# Tuning an antibody Fv against a DUF4145 domain-containing protein

The target, a DUF4145 domain-containing protein from Mycobacteriales: MNVSAPVFLHFAQQILDGSVQVEHSQTARAAAFLARQALEELVDERCAQIGPNLDRATMTSKLIILRVLGDEPDAEAAASAWHGLSHACHHHAYELAPTAEEVRHLCRQVAGLLG

The starting antibody: VH: QVQLQQSGAELMNPGASVKISCKSTGYTFTDYYMEWVKQRPGHGLEWMGEIYPKDGSTNHNEKFKGKAIFTADASSNTAYMELSSLTSEDSAVYYCARLLSSLDYGLDYWGQGTLVTVSA VL: DVLMTQTPLSLPVSLGDQASISCRSSQTLLQSLLTTSNEWYLQKPGQSPKLLIYKDSNRASGVPDRVSGSGSGTDFTLKISRVEAEDLGVYYCFQRTLARGTFGGGTKLEIK

Folding the sequences together gives this model.
């Protein structure tokens, strides 16, 4: 059982709801970072359940393994969330910043993987 | 005016599949989650899951994972639920309902319900 | 899974009475971290459910002041200060987490 992913999602939710104060311009990015950490934990847990430990593999490799050897709908959900969260965490100056609403949606996608 | 119009009643054989539609009007379909609720006689309401039409992402009650598939067609503003491997336990009224918003929650508009009857 | 206990199952009243309906959820510490909304719905015979209360105590549009929700977390209550004929039907509580939700078993509010 993964106990850290729900904690990361809880704090992301508190930042988005305003219960935990951060700089306004950083609200969505901070929440996205926490949700991405939750997703990494959940993907690691799923990969460990189906095969050898892949501590050194990239997230892309883990997602491929999950698609091929694991549950395909879960793998598609994880890949979609990973793409959106990576964009939200690392957007370039010429891109639109993520909205709190977009990140909240991504948090719901990650929470759906808690099983 | 927000309206959710569901497809008509279905009489099905055991083992078959059925697809229920929920057509939305009066709002921007892709901006709101659509949730699905089951009501068996004598069993009350049961949350089945949801779809976000903008990107097709879904969440399920674990009980219905593998039983129900949620899809959405943005070009027709229609959400769908497909039930597979029907048994008598799937005989129920099924509702679609719109989630108020990602911030406020609550199912503020409901379809009229679709009766599915699975014959013995 | 969250277990919802809704009491009473049936609540016979006279018009003008005060009514109170209770819900309690059984959730793990991890599930409690993800709880976002406690909601109440009314279903009248032959109708779809209607939202009464969301996010614990907010009244939905068109819901009269005599209907109120209170509580949070695992315990929440719906109160009707003076029951009218339009209030009769089956009441359902609902606890929502980030990605899931669970209805209570229902309470039938009916005339004695």
């Amino acid at each position: 059982m993964n106990v850290s992913a729900p904690v990361f999602l809880h704090f992301a939710q508190q930042i988005l709801d305003g219960s935990v104060q951060v700089e306004h311009s950083q609200t969505a990015r901070a929440a996205a970072f926490l949700a991405r950490q939750a997703l990494e934990e959940l993907v690691d847990e799923r990969c460990a359940q189906i095969g050898p430990n892949l501590d050194r593999a990239t997230m892309t490799s883990k997602l491929i393994i999950l698609r091929v050897l694991g549950d395909e709908p879960d793998a598609e959900a994880a890949a979609s969330a990973w793409h959106g969260l990576s964009h939200a965490c690392h957007h370039h100056a010429y891109e639109l910043a993520p909205t709190a609403e977009e990140v909240r949606h991504l948090c719901r996608q990650v929470a759906g993987l808690l099983g | 005016q927000v309206q959710l119009q569901q497809s008509g009643a279905e009489l099905m054989n055991p083992g078959a599949s059925v697809k229920i539609s929920c057509k939305s009007t009066g709002y921007t379909f892709t901006d709101y989650y659509m949730e699905w609720v089951k009501q068996r006689p004598g069993h009350g309401l049961e949350w089945m899951g949801e779809i976000y039409p903008k990107d097709g992402s879904t969440n399920h009650n674990e009980k219905f994972k593998g039983k129900a598939i949620f899809t959405a067609d943005a070009s027709s503003n229609t959400a769908y639920m497909e039930l597979s491997s029907l048994t008598s336990e799937d005989s129920a009224v099924y509702y679609c309902a719109r989630l108020l918003s990602s911030l406020d929650y609550g199912l503020d508009y409901w379809g009229q319900g679709t009766l599915v009857t699975v014959s013995a | 899974d969250v277990l919802m206990t809704q009491t009473p199952l049936s609540l016979p009243v006279s018009l003008g009475d005060q009514a109170s309906i209770s819900c309690r959820s059984s959730q793990t510490l991890l599930q409690s971290l993800l709880t976002t909304s406690n909601e109440w719905y009314l279903q009248k015979p032959g109708q779809s459910p209607k939202l009464l209360i969301y996010k614990d105590s907010n009244r939905a549009s068109g819901v009269p002041d005599r209907v109120s929700g209170s509580g949070s977390g695992t315990d929440f209550t719906l109160k009707i200060s003076r029951v009218e004929a339009e209030d009769l039907g089956v009441y359902y509580c609902f606890q929502r987490t980030l990605a899931r939700g669970t209805f209570g078993g229902g309470t039938k509010l009916e005339i004695k």

The site is mostly helical. Target Arg108 meets two heavy-chain glutamates, with target His105 beside heavy-chain tyrosines, while light-chain leucines cover target Val3, Val7, Leu9, His10 and Gln13. Numbering runs sequentially along each chain. All structures and outcomes here come from computational prediction, not measurement.

1. Q: What happens on changing heavy-chain tyrosine 105 to methionine, where the ring only grazes target Arg108? A: The replacement is predicted to stabilize the complex, and this candidate becomes the working design. Methionine makes no lasting target contact, and heavy-chain Ser102 loses its hydrogen bond to target Glu101, so the contacts do not explain the gain.

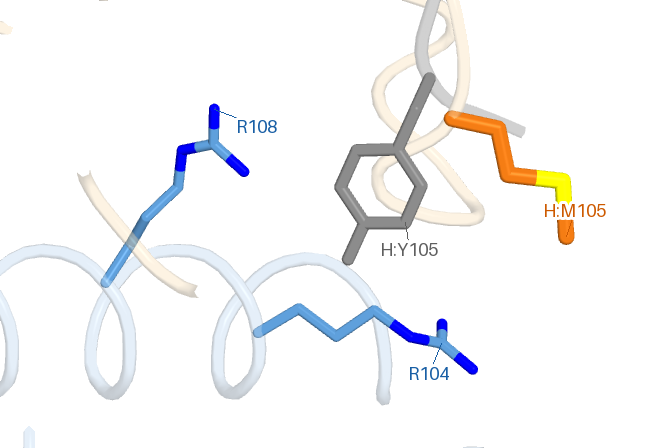
Heavy-chain tyrosine 105 (gray) to methionine (orange), with target Arg104 and Arg108 (blue). These views use one predicted model apiece and draw its polar contacts as dashes; the text counts only contacts that most of the models share.

2. Q: What about heavy-chain tyrosine 33 to arginine with light-chain leucine 34 to alanine? The tyrosine hydrogen-bonds to target His105 and rests against Arg108; the leucine brushes target Pro6, Leu9, His10 and Leu114. A: The pair is predicted to destabilize the complex greatly and is dropped. No reliable binding arrangement emerges. Repulsion between the new arginine and target Arg108 is plausible, though neither replacement is tested alone.

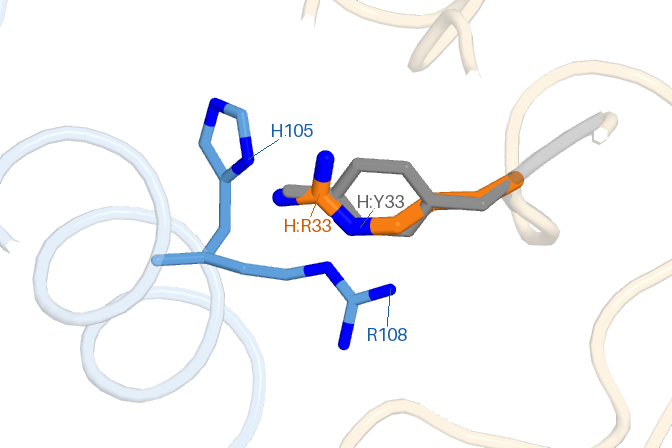
Heavy-chain tyrosine 33 to arginine, overlaid on the earlier pose with target His105 and Arg108.

3. Q: How does heavy-chain leucine 99 to glutamate fare alongside light-chain threonine 35 to isoleucine? The leucine just reaches target Arg108; the threonine has no consistent target contact. A: Predicted to stabilize the complex, both join the working design. Glutamate forms a salt bridge with target Arg108, against which heavy-chain Met105 now settles. Isoleucine gains no contact, and light-chain Leu98 leaves target Cys107. Charge pairing may help, but its share cannot be separated.

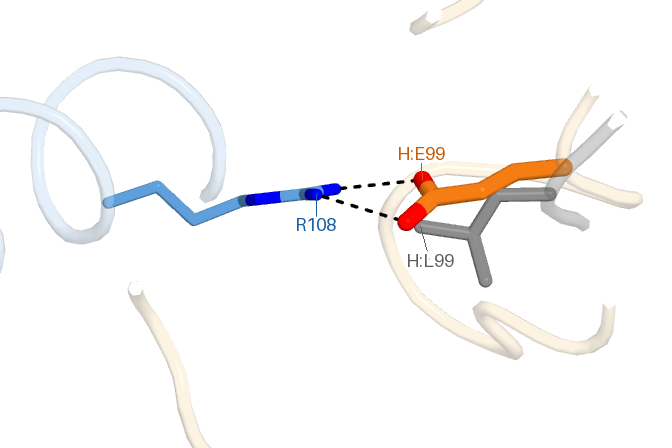
Heavy-chain leucine 99 to glutamate, with target Arg108.

4. Q: What follows from heavy-chain leucine 103 to aspartate plus light-chain alanine 99 to threonine? The leucine lies against target Glu101 and Arg104, the alanine against target Ala111. A: This candidate is predicted to destabilize the complex severely and is set aside. The antibody shifts, neither new residue holds the target, and heavy-chain Glu35 loses its salt bridge to target Arg108. Polar groups may suit these packing positions poorly.

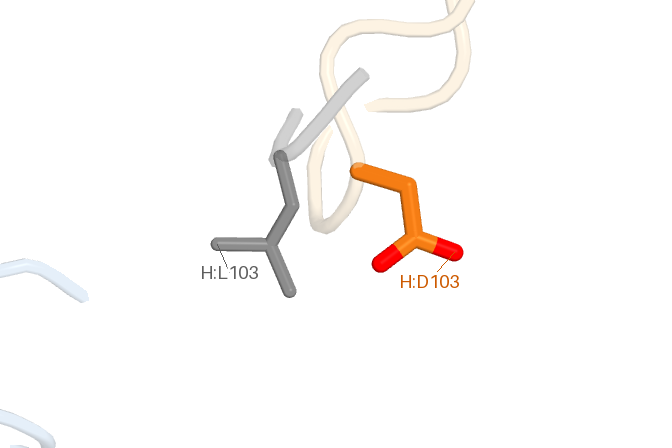
Heavy-chain leucine 103 to aspartate, with the earlier antibody overlaid on the new pose.

5. Q: What about heavy-chain tyrosine 32 to histidine with heavy-chain serine 102 to threonine? Only the serine engages the target, through a backbone hydrogen bond to Arg104. A: Together they are predicted to stabilize the complex, and the working design takes both. Histidine makes no steady contact. Threonine hydrogen-bonds to the backbone of target Glu101, makes backbone hydrogen bonds with Arg104 and Arg108, and presses against Arg104. Heavy-chain Ser57 also gains a hydrogen bond to target Gln109, and light-chain Thr36 meets target Gln13. Threonine's extra methyl may improve the fit, although histidine could contribute indirectly.

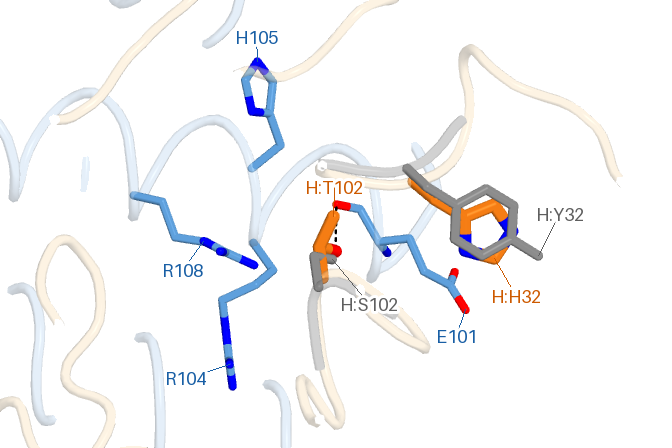
Heavy-chain serine 102 to threonine and tyrosine 32 to histidine, with target Glu101, Arg104, His105 and Arg108.

6. Q: What does heavy-chain aspartate 108 to glutamate do, at a position without regular target contact? A: Predicted stability is about the same, so the working design stands. Heavy-chain Tyr33 gains packing with target His105, while heavy-chain Ser57 loses its hydrogen bond to target Gln109. Glutamate keeps the charge and remains unengaged, which probably explains the tolerance.

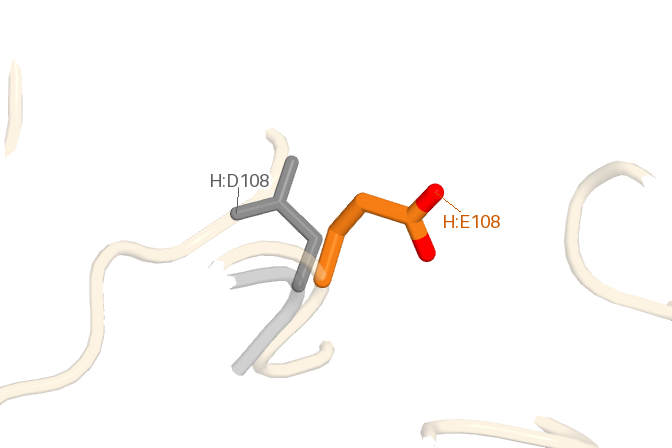
Heavy-chain aspartate 108 to glutamate.

7. Q: How about light-chain leucine 30 to methionine, where leucine covers target Met1, Val3 and Pro6? A: The complex is predicted to be about as stable, and leucine stays. Methionine retains target Val3 and Pro6 but not Met1, suggesting that either hydrophobic side chain serves this patch.

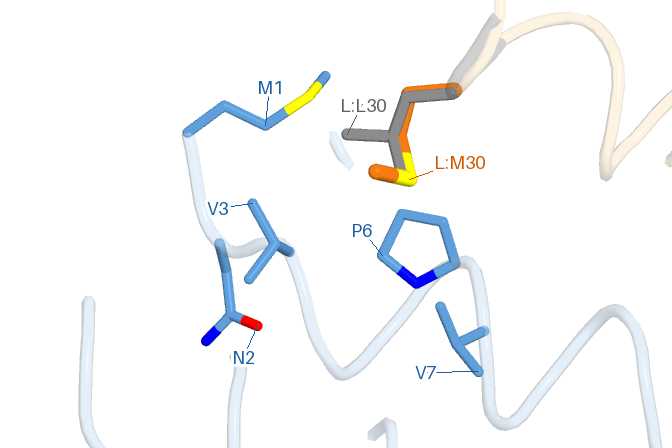
Light-chain leucine 30 to methionine, with target Met1, Asn2, Val3, Pro6 and Val7.

8. Q: What comes of light-chain leucine 33 to aspartate with light-chain arginine 96 to aspartate? The leucine contacts target Val7 and His10, with a backbone hydrogen bond to His10; the arginine sits near the similarly charged target Arg108. A: They are predicted to destabilize the complex greatly, and neither is kept. Light-chain Asp33 retains only packing with target His10, and light-chain Asp96 finds no target partner. Lost hydrophobic contact may outweigh any relief from repulsion.

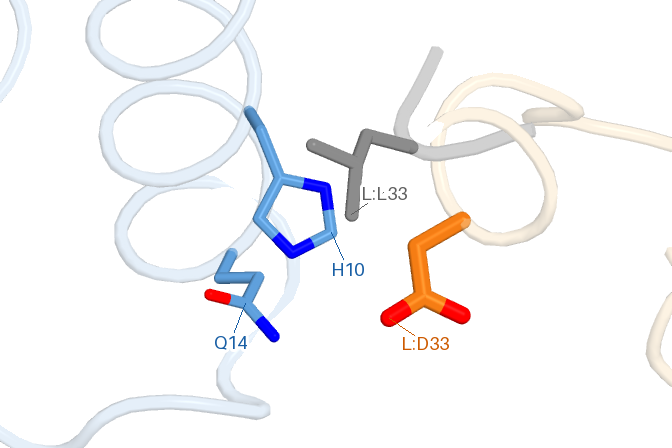
Light-chain leucine 33 to aspartate, overlaid in the new pose with target His10 and Gln14.

9. Q: What if light-chain leucine 33 to aspartate instead accompanies heavy-chain aspartate 55 to histidine? The leucine covers target Val7 and His10; heavy-chain Asp55 hydrogen-bonds to target His105. A: This too is predicted to destabilize the complex sharply and is discarded. The new histidine touches target His105 without that bond, light-chain Asp33 merely skims target Leu114, and light-chain Leu30 loses target Val3 and Pro6. The shared replacement suggests, without proving, that charge disrupts this hydrophobic patch.

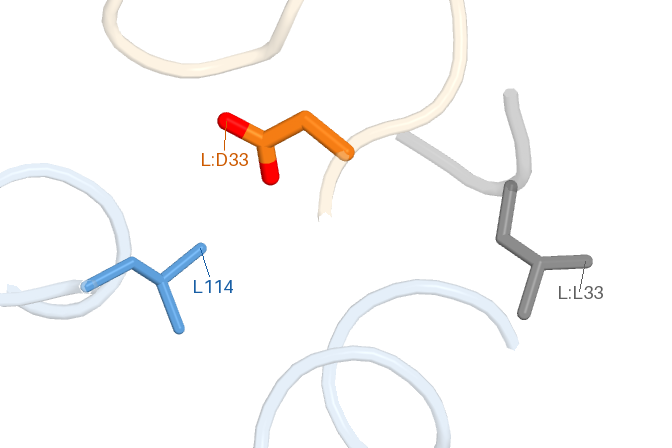
Light-chain leucine 33 to aspartate, overlaid in the new pose with target Leu114.

10. Q: How do heavy-chain threonine 102 to aspartate and heavy-chain leucine 103 to aspartate fare together? Between them, the original residues hold target Ala100, Glu101, Arg104 and Arg108 through packing and hydrogen bonds. A: Predicted to destabilize the complex greatly, the candidate is dropped. It cannot be placed on the target with confidence. Two acids may sacrifice packing and repel target Glu101, despite the nearby arginines.

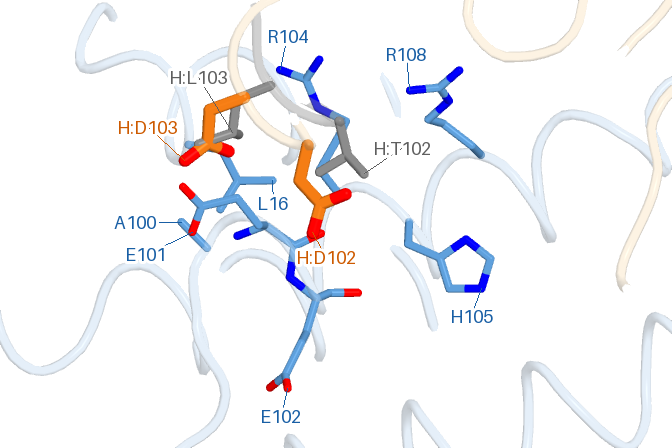
Heavy-chain threonine 102 and leucine 103 to aspartates, overlaid on the earlier pose with target Ala100, Glu101, Arg104 and Arg108.

11. Q: What about heavy-chain threonine 102 to glutamine with light-chain leucine 33 to histidine? The threonine bonds to target Glu101, Arg104 and Arg108; the leucine covers target Val7 and His10. A: The pair is predicted to destabilize the complex severely and is not retained. Glutamine lies along target Glu101, Arg104 and His105 and hydrogen-bonds to Arg108, but histidine only brushes target His10 and Leu114. Losing the leucine is again a plausible cause, though not an isolated one.

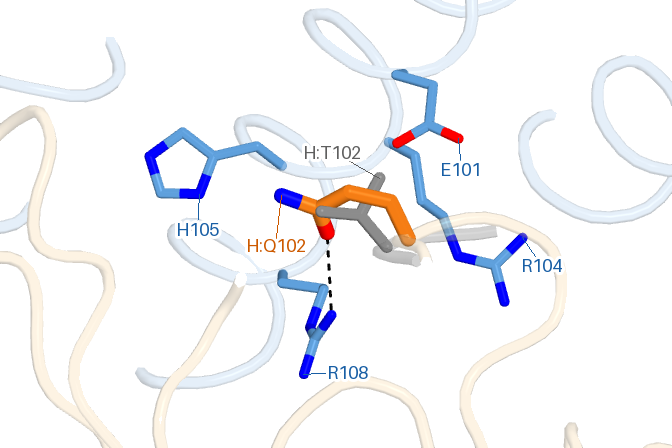
Heavy-chain threonine 102 to glutamine, with target Glu101, Arg104, His105 and Arg108.

12. Q: What follows from heavy-chain tyrosine 52 to valine plus heavy-chain glutamate 99 to methionine? The tyrosine leans on target His105, and the glutamate pairs with target Arg108. A: These replacements are predicted to destabilize the complex greatly, leaving the working design unchanged. No dependable structure results. Removing both an aromatic contact and a salt bridge probably undermines the site.

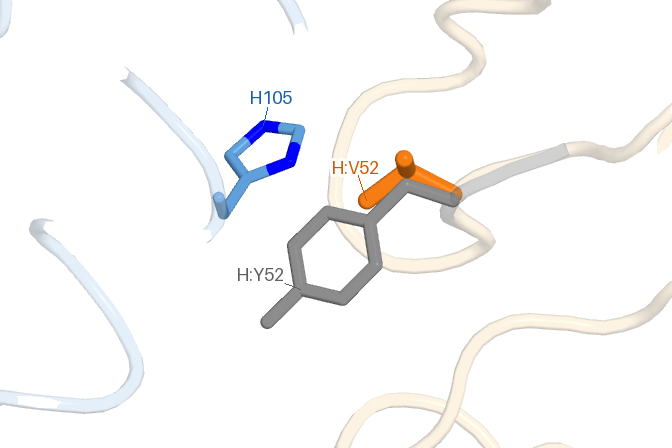
Heavy-chain tyrosine 52 to valine, overlaid on the earlier pose with target His105.

13. Q: What does light-chain arginine 100 to isoleucine do, where arginine lightly touches target Gly112? A: It is predicted to destabilize the complex, so arginine stays. Isoleucine has no lasting target contact. Heavy-chain Thr102 loses its backbone bond to target Arg108, light-chain Leu98 leaves target Arg104, and light-chain Lys55 pairs with target Asp17 while approaching the positive Arg104. The cost appears indirect.

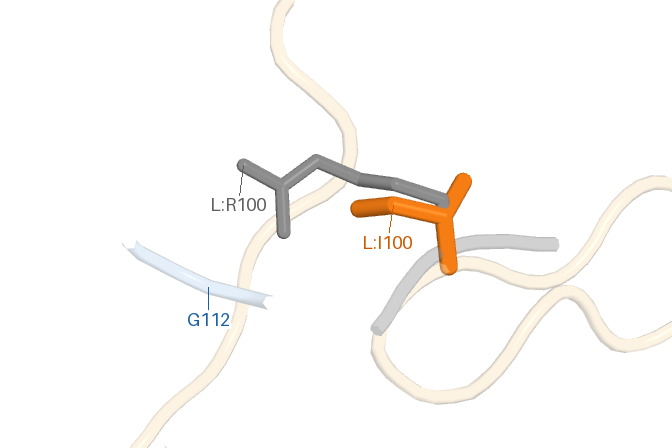
Light-chain arginine 100 to isoleucine, with target Gly112.

14. Q: How about heavy-chain tyrosine 33 to glutamine with heavy-chain glutamate 50 to tyrosine? The original tyrosine bonds to target His105 and flanks target Arg108, the glutamate's salt-bridge partner. A: The candidate is predicted to destabilize the complex sharply and is set aside. Both new residues touch target Arg108, and glutamine hydrogen-bonds to it, but the salt bridge disappears, as do heavy-chain Thr102's backbone bonds to target Arg104 and Arg108. Neutral contacts may substitute poorly for charge pairing.

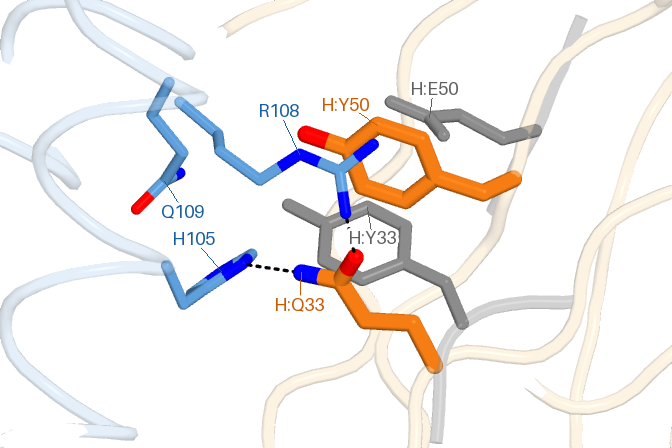
Heavy-chain tyrosine 33 to glutamine and glutamate 50 to tyrosine, with target His105, Arg108 and Gln109.

15. Q: What comes of heavy-chain threonine 102 to proline, given threonine's hydrogen bonds with target Glu101, Arg104 and Arg108? A: Predicted stability is essentially unchanged, and threonine remains. Proline fits against target Glu101 and Arg104 and keeps the backbone bond to Arg108. Compact shape may matter more here than the hydroxyl.

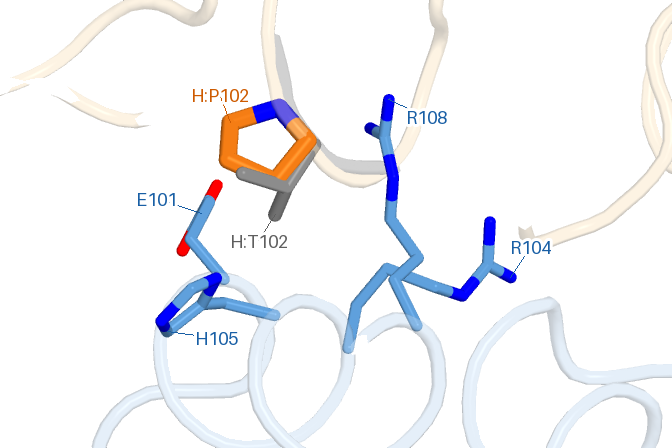
Heavy-chain threonine 102 to proline, with target Glu101, Arg104, His105 and Arg108.

The best design is candidate 5, predicted to form a far more stable complex than the starting antibody: VH: QVQLQQSGAELMNPGASVKISCKSTGYTFTDHYMEWVKQRPGHGLEWMGEIYPKDGSTNHNEKFKGKAIFTADASSNTAYMELSSLTSEDSAVYYCARELSTLDMGLDYWGQGTLVTVSA VL: DVLMTQTPLSLPVSLGDQASISCRSSQTLLQSLLITSNEWYLQKPGQSPKLLIYKDSNRASGVPDRVSGSGSGTDFTLKISRVEAEDLGVYYCFQRTLARGTFGGGTKLEIK

It carries heavy-chain His32, Glu99, Thr102 and Met105, plus light-chain Ile35.

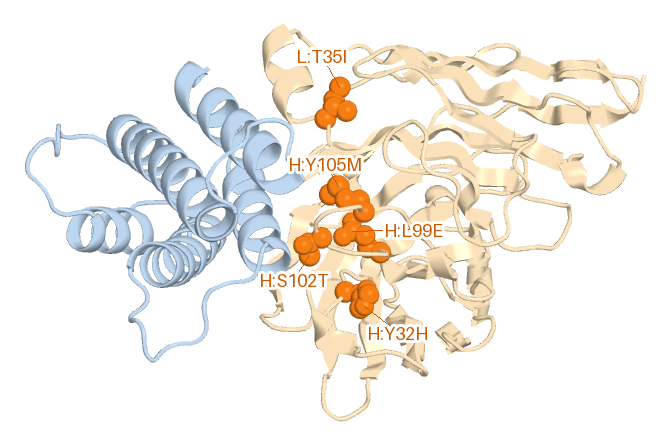
The final complex, with the target pale blue, the antibody pale orange and replaced side chains as orange spheres.

The predictions favor surrounding target Arg108 with acids at heavy-chain positions 50 and 99, flanked by heavy-chain Tyr33 and Met105. Target His105 is served by aromatic and hydrogen-bonding partners, heavy-chain Tyr33, Tyr52 and Asp55. Beside target Glu101 and Arg104, the predictions favor compact threonine or proline at heavy-chain 102, followed by leucine. On the light chain, they favor hydrophobic cover: leucine or methionine at 30, and leucines at 33, 34 and 98.

They argue against acids at heavy-chain 102 and 103, polar residues at light-chain 33, added positive charge beside target Arg108, and removal of its salt bridges, though these lessons all rest on paired replacements. Isoleucine at light-chain 100 is disfavored on its own, despite how little the arginine there touches the target.